# Antibody Fv variants against a Streptomyces acetyltransferase

The target is an acetyltransferase from Streptomyces.

Target sequence: MTTAATETVIRTKTGEIVTITRADVAVAALDTPDYTAHGRNDFWVMADIGGRLIPVVTLMRAVLGDRDPHNTNDAEVKFRELGFRIFMTRLYDENGRPVTLPNDRTRGAKP

Starting Fv, numbered sequentially along each chain: VH: QVQLVQSGAEVKKPGASVKVSCKASGYDITKYRLNWMRQAPGQGLEWMGWILLILDVIKYADKFQGRVTFTLDTSISTAYMELSRLRSDDTAVYYCARAQRSVLGLDYWGQGTLVTVSS VL: DVVMTQSPLSLPVTLGQPASISCRSSQSVVNVFGQNNLHWYLQKPGQSPQLLIYKASNRFSGVPDRFSGSGSGTDFTLKISRVEAEDVGVYYCMQNLKFPDTFGQGTKLEIK

Folding the sequences together gives this model.
């Protein structure tokens, strides 16, 4: 049985190395409002936090507070290192097609 | 109805341990942070930590790290706080209290458990 | 640690008069979603604490509307518009944004 790390580190935009723990994530997740879909992407990367699916970028911002991450794409990796399950969700329109929006932005996970 | 009922008062000698129970009813004890606080006589409230079993996370205040243990027995919906190597300045009323996501504050409290440490 | 400083520590009030309690944190207690992780409790004589106000300004279920909370960031106020005999006790503010969770020293409200 592989034991997840109790803590991990992430680099902020200013170069600071921040230690984050599972407890930090639990607090951030419990503070995070329910996500409402306002899609720009046709899929979202979600962390499962106690049965609640939360977009990993939203969750990492909650964990880091005022300290912007250097690379928000690392959020998935860091939450996996802490032992949280990661899910990918896909949005479909009323015709059963994957939602495809003009890709003028690549940030912000949406459910 | 949410209710937290704690075990009765205890008298201990220095160097002993104490285990306080907190029985929850009206909700699933594994899904909410269960906090422990204490209040020395005539003093204010001091946070000791919390347990959130659904995420397998326990947070202890640094002051108590190494002396306190939080556990849950889910079969009887009961939380436990054990404090070891007791000193006279551990004399206090100990409280359990729940935090829920939408409120964030400690919305329901146990009635308190007086622990007296004297020689 | 975030230090929570309450003022006053002792508050004698005439029945029917307003009361105001200040709580100041040494660091901001606002999360990234704009919520204040600042809560107010009343501990009546001989009882455990009870939640009055959560997230700075929201009354908890069953709390009379004479209680109100305001403020943001580092400066918070609890107000009682007309003090009643049942309001006697010690009022605590608490933050739970940054570990360790911390309480103010308490404000003892009593009827003079």

All structures and effects on binding are computational predictions, not measurements.

## 1. Heavy R33I

Heavy Arg33, in CDR-H1, rests against target Leu30 and is replaced by isoleucine. The modelled interaction gets much stronger, and this candidate becomes the parent.

Heavy Ile33 keeps the contact with target Leu30, which heavy Leu104 now also reaches, while light Asn31 meets target Asp31. A compact hydrocarbon probably suits the leucine better than a long, charged side chain does, and may let the neighbouring loops settle closer.

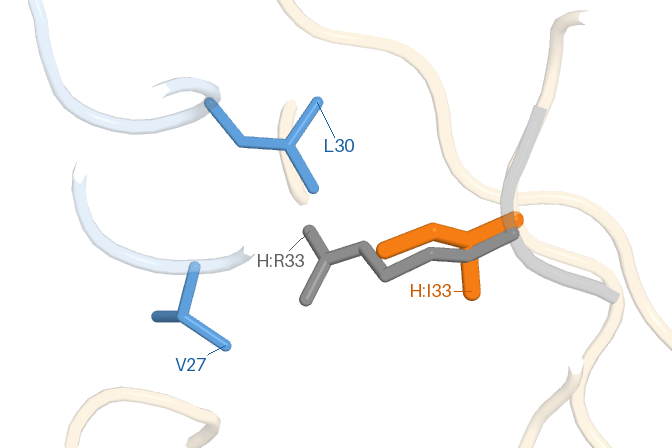
Heavy R33I beside target Val27 and Leu30, with the old side chain in gray, the new one in orange and target residues in blue. These views use one predicted model apiece and draw its polar contacts as dashes; the text counts only contacts that most of the models share.

## 2. Light V32W and N96F

Light Val32, in CDR-L1, touches target Arg61, Ala62 and Gly65, while light Asn96, in CDR-L3, grazes target Val27. With both made aromatic, computed binding is about the same, and the parent is kept.

Light Trp32 meets the same residues as valine, and light Phe96 finds no lasting partner, although heavy Leu104 gains contact with target Asp31. The rings appear to add bulk without covering useful new surface.

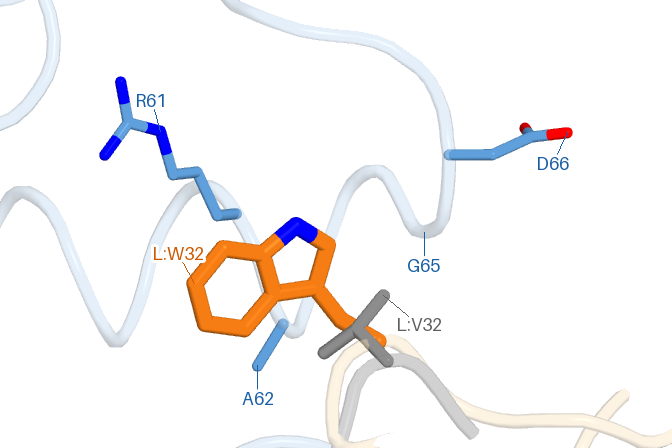
Light V32W with target Arg61, Ala62, Gly65 and Asp66.

## 3. Heavy L55F and V57W

Both substitutions lie in CDR-H2. Heavy Leu55 makes a backbone hydrogen bond to target Arg22 and sits against target Ala26, Ile49 and Gly50; heavy Val57 touches target Arg22 and Ala23. By the model, the candidate is far less likely to bind, and it is dropped.

Neither new residue can be placed reliably, so contacts cannot explain the loss. Crowding against the target helix is plausible, but the two substitutions cannot be judged separately here.

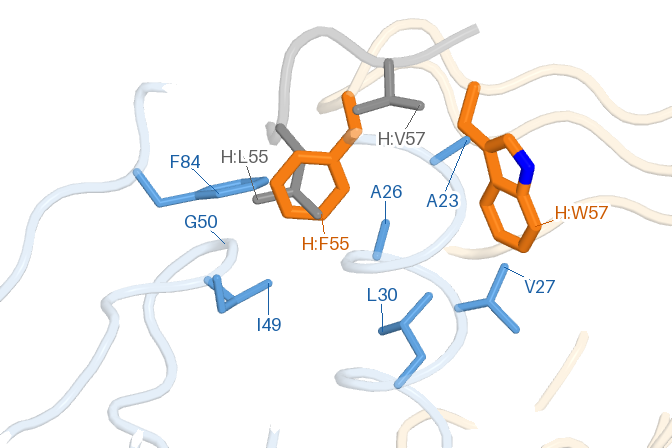
Heavy L55F and V57W with target residues including Ala23, Ala26, Ile49 and Gly50.

## 4. Light N96Q

Light Asn96, in marginal contact with target Val27, is lengthened by a methylene group to glutamine. The predicted effect is negative, so the parent stands.

Light Gln96 touches the same valine just as faintly. The contacts do not account for the decline, and size alone is a doubtful cause, since phenylalanine is tolerated here in candidate 2.

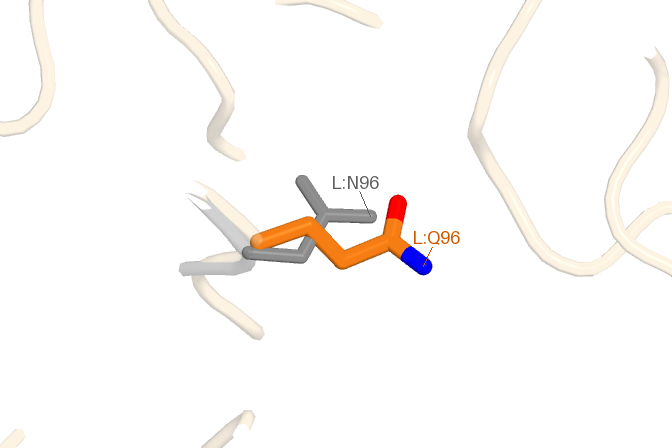
Light N96Q, with no target residue near enough to be drawn.

## 5. Heavy L52H and I54P

In CDR-H2, heavy Leu52 brushes target Ala26 and heavy Ile54 lies against target Gly50. Changing them to histidine and proline is predicted to diminish binding, and neither is carried forward.

Heavy His52 engages target Ala26 more fully, but heavy Pro54 nearly loses target Gly50. The cost may come from that lost packing, from proline constraining the loop, or from a polar ring facing a nonpolar surface.

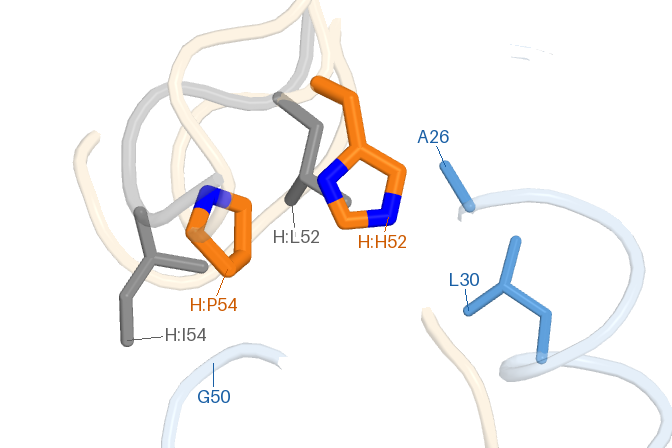
Heavy L52H and I54P near target Ala26, Leu30 and Gly50.

## 6. Heavy I33L and light F99W

Heavy Ile33, which contacts target Leu30, becomes leucine. Light Phe99, a CDR-L3 residue covering target Ala23 and Val27, becomes tryptophan. The predicted effect is roughly neutral, leaving the parent in place.

Heavy Leu33 still meets target Leu30, and light Trp99 adds target Asp24 to the existing contacts, but light Asn31 loses target Asp31. Both positions seem to accept a chemically similar side chain, though opposing effects could cancel.

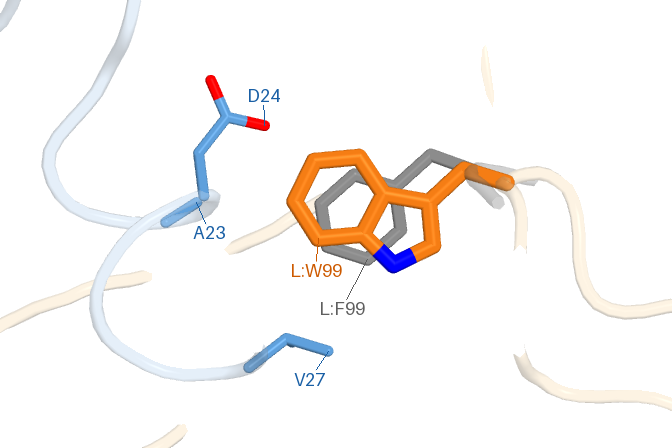
Light F99W with target Ala23, Asp24 and Val27.

## 7. Light F33Y

Light Phe33, in CDR-L1, spans target Asp31, Thr32, Pro33, Thr58 and Ala62. Tyrosine adds a hydroxyl to its ring. The modelled interaction is essentially unchanged, and the parent keeps phenylalanine.

Light Tyr33 forms a hydrogen bond to target Thr32 and retains the other contacts, apart from target Thr58. The new bond may only offset the lost packing and the cost of removing water from the hydroxyl.

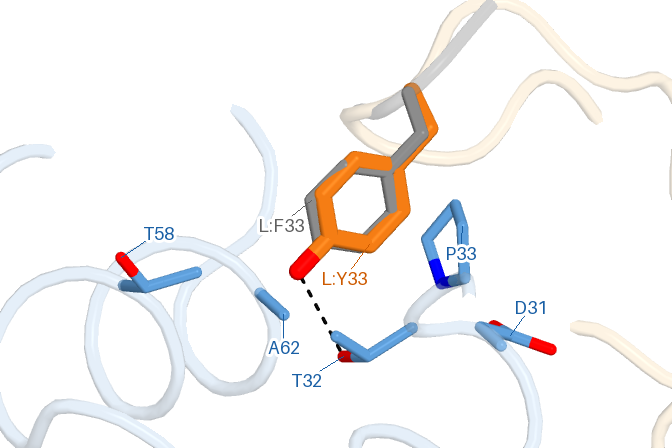
Light F33Y among target Asp31, Thr32, Pro33, Thr58 and Ala62.

## 8. Light F33N

The same light Phe33, bridging the target's Thr32–Pro33 loop and the helix bearing Thr58 and Ala62, is replaced by asparagine. Computed binding goes down sharply, and the candidate is set aside.

Light Asn33 hydrogen-bonds to the backbone of target Asp31 but preserves none of the ring's packing. Taken with the tyrosine result, this suggests that the site depends on a broad aromatic surface, which a small amide cannot supply.

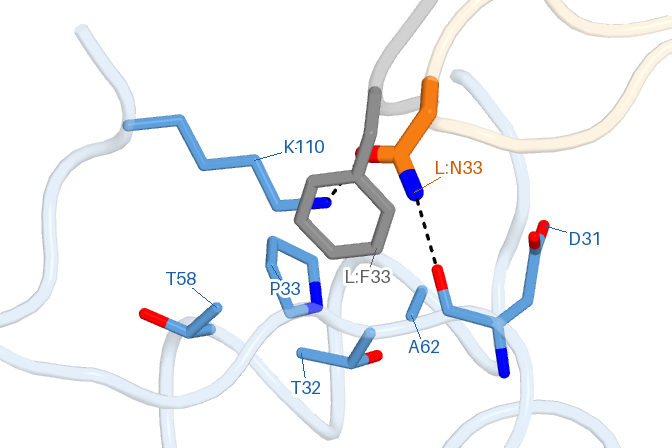
Light F33N with target residues including Asp31, Pro33, Thr58 and Ala62.

## 9. Heavy L55V and light L97F

Heavy Leu55, next to target Arg22, Ala26, Ile49 and Gly50, is shortened to valine. Light Leu97, in CDR-L3, skims target Val27 and Asp31 and becomes phenylalanine. By the model, this candidate is about as likely to bind as the parent, which is retained.

Heavy Val55 keeps only the backbone bond to target Arg22 and the contact with target Ile49. Light Phe97 just reaches target Asp31, and light Asn31 loses its contact there. A smaller aliphatic residue apparently preserves what matters at heavy position 55.

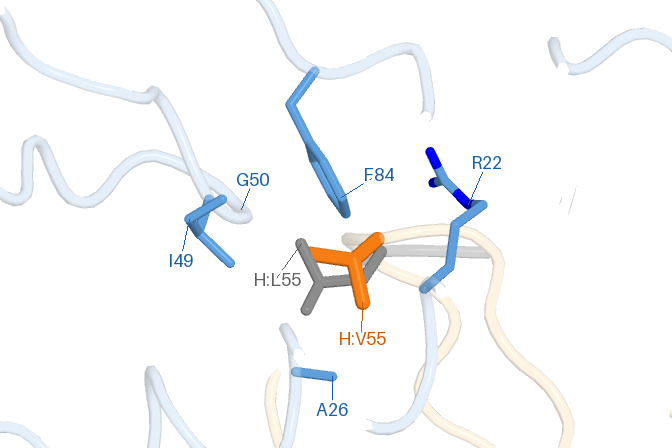
Heavy L55V with target Arg22, Ala26, Ile49, Gly50 and Phe84.

## 10. Heavy L55F and L104P

Phenylalanine replaces heavy Leu55 at its site by target Arg22, Ala26, Ile49 and Gly50. Proline replaces heavy Leu104, a CDR-H3 residue that leans on target Leu30. The modelled interaction gets much weaker, and both are discarded.

Heavy Phe55 retains leucine's contacts, whereas heavy Pro104 has no stable contact with the target. Heavy Arg101 gains a hydrogen bond to the backbone of target Thr32, and light Asn31 loses target Asp31. Uncovering target Leu30 and reshaping CDR-H3 are likely costs, but heavy L55F, shared with candidate 3, may also contribute.

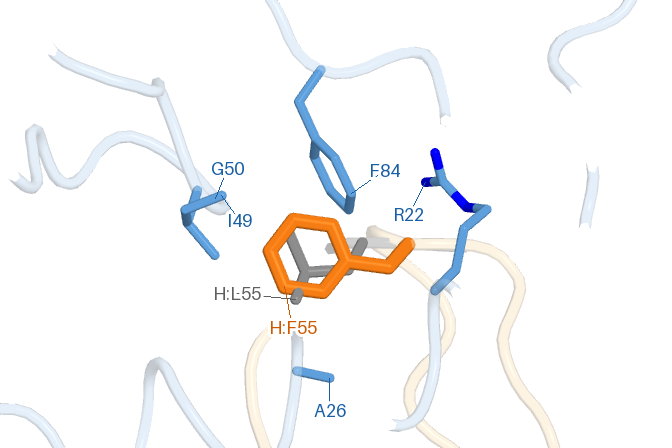
Heavy L55F with target Arg22, Ala26, Ile49, Gly50 and Phe84.

## 11. Heavy I54L and light N37K

Heavy Ile54, against target Gly50, becomes leucine. Light Asn37, a CDR-L1 residue hydrogen-bonded to target Asp31, becomes lysine. The pair is predicted to boost binding and joins heavy R33I in the new parent.

Heavy Leu54 stays on target Gly50, and light Lys37 lies along target Asp31 and forms a salt bridge with it. Heavy Arg101 loses its contact with target Leu30 and its salt bridge to target Asp34, but also escapes the like charge of target Arg52. The new charge pair is a plausible source of the gain, although neither substitution is tested alone.

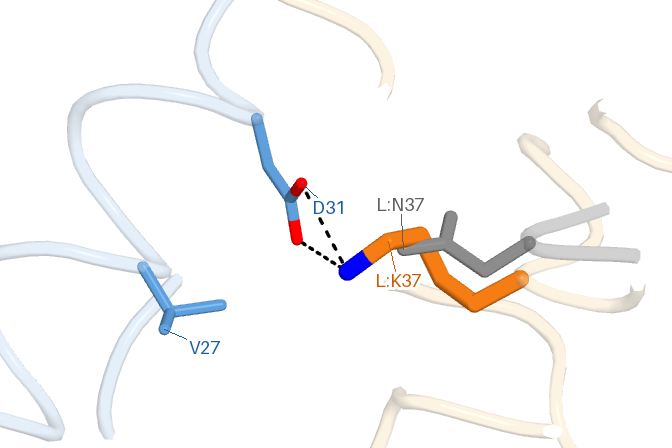
Light N37K with target Val27 and Asp31.

## 12. Light N31R and F99K

Light Asn31, in CDR-L1, hydrogen-bonds to target Asp31 in this parent, and light Phe99 covers target Ala23 and Val27. They become arginine and lysine, respectively. The predicted effect is strongly negative, and the parent is unchanged.

Light Arg31 forms a salt bridge with target Asp31 and a hydrogen bond to the backbone of target Ala62. However, light Lys99 makes no persistent contact, and heavy Lys59 loses target Ala23. Losing aromatic cover over this nonpolar patch may outweigh the polar gains, and another positive charge near light Lys37 could itself be unfavorable.

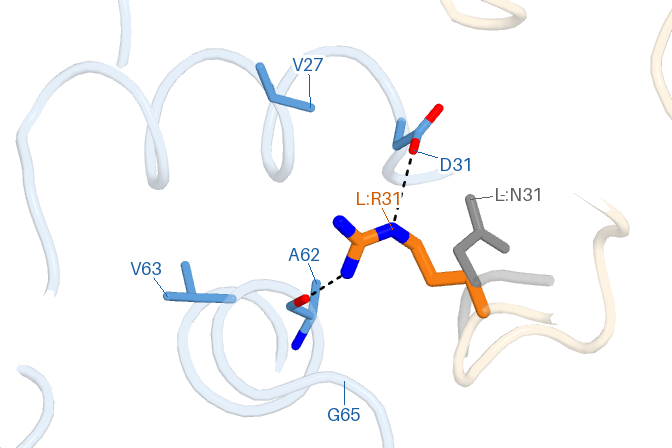
Light N31R with target Val27, Asp31, Ala62, Val63 and Gly65.

## 13. Heavy L55Y

Heavy Leu55, here touching target Ala26 and Ile49 and bonded through its backbone to target Arg22, is replaced by tyrosine. Computed binding goes down, so leucine stays.

Heavy Tyr55 keeps these interactions and also reaches target Ala29, Leu30 and Gly50. The wider contact does not explain the decline, but the ring may fit with strain or bury its hydroxyl without a partner. A poor fit for rings would agree with both candidates carrying phenylalanine here.

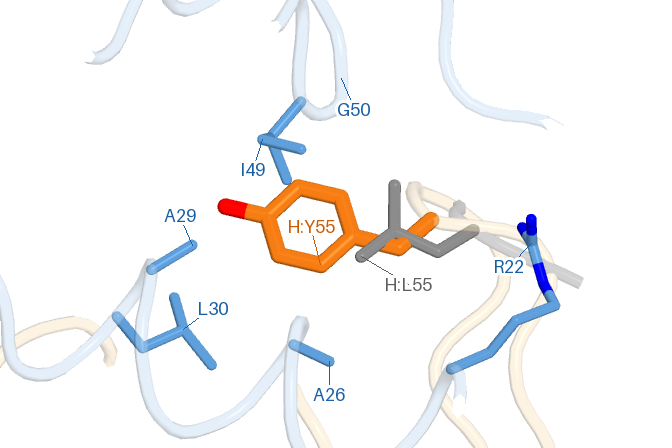
Heavy L55Y with target Arg22, Ala26, Ala29, Leu30, Ile49 and Gly50.

## 14. Light F33Y

Tyrosine again replaces light Phe33, which still touches target Asp31, Thr32, Pro33, Thr58 and Ala62 in the parent containing light Lys37. Computed binding holds about level, and the substitution is not adopted.

As in candidate 7, light Tyr33 trades contact with target Thr58 for a hydrogen bond to target Thr32. The exchange appears even in both backgrounds.

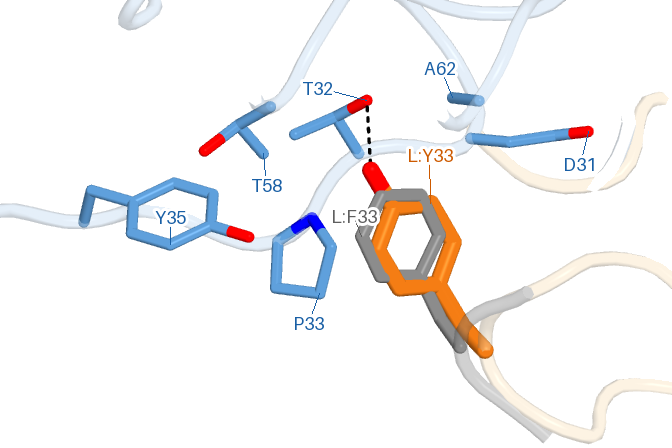
Light F33Y with target Asp31, Thr32, Pro33, Tyr35, Thr58 and Ala62.

## Final design and predicted preferences

Candidate 11 ranks best, carrying heavy R33I, heavy I54L and light N37K. By the model, it is far more likely to bind than the starting Fv, and its interface is predicted with moderate confidence.

Final Fv: VH: QVQLVQSGAEVKKPGASVKVSCKASGYDITKYILNWMRQAPGQGLEWMGWILLLLDVIKYADKFQGRVTFTLDTSISTAYMELSRLRSDDTAVYYCARAQRSVLGLDYWGQGTLVTVSS VL: DVVMTQSPLSLPVTLGQPASISCRSSQSVVNVFGQNKLHWYLQKPGQSPQLLIYKASNRFSGVPDRFSGSGSGTDFTLKISRVEAEDVGVYYCMQNLKFPDTFGQGTKLEIK

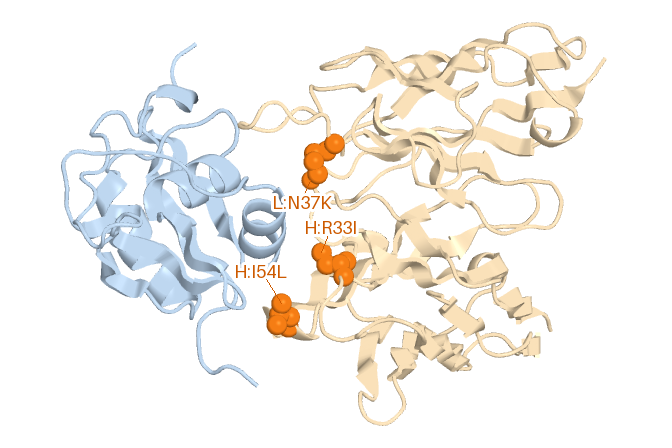
The final complex, with the target in pale blue, the Fv in pale orange and side chains that differ from the start as orange spheres.

The predictions favor nonpolar cover for the target's helical face at Ala23, Ala26, Val27 and Leu30. Isoleucine or leucine at heavy position 33 joins heavy Leu104 over target Leu30, while heavy Trp50 and an aromatic residue at light position 99 cover target Ala23 and Val27. Aliphatic residues at heavy positions 54 and 55 suit target Gly50 and Ile49. Light position 33 calls for phenylalanine or tyrosine, and target Asp31 is well matched by light Lys37 together with light Asn31.

The predictions disfavor arginine at heavy position 33, tyrosine at heavy 55, asparagine at light 33 and glutamine at light 96. Paired substitutions argue less directly against phenylalanine at heavy 55, tryptophan at heavy 57, proline at heavy 54 or 104, and lysine at light 99. Added hydrogen bonds and salt bridges are not favored when they come at the expense of the aromatic contacts.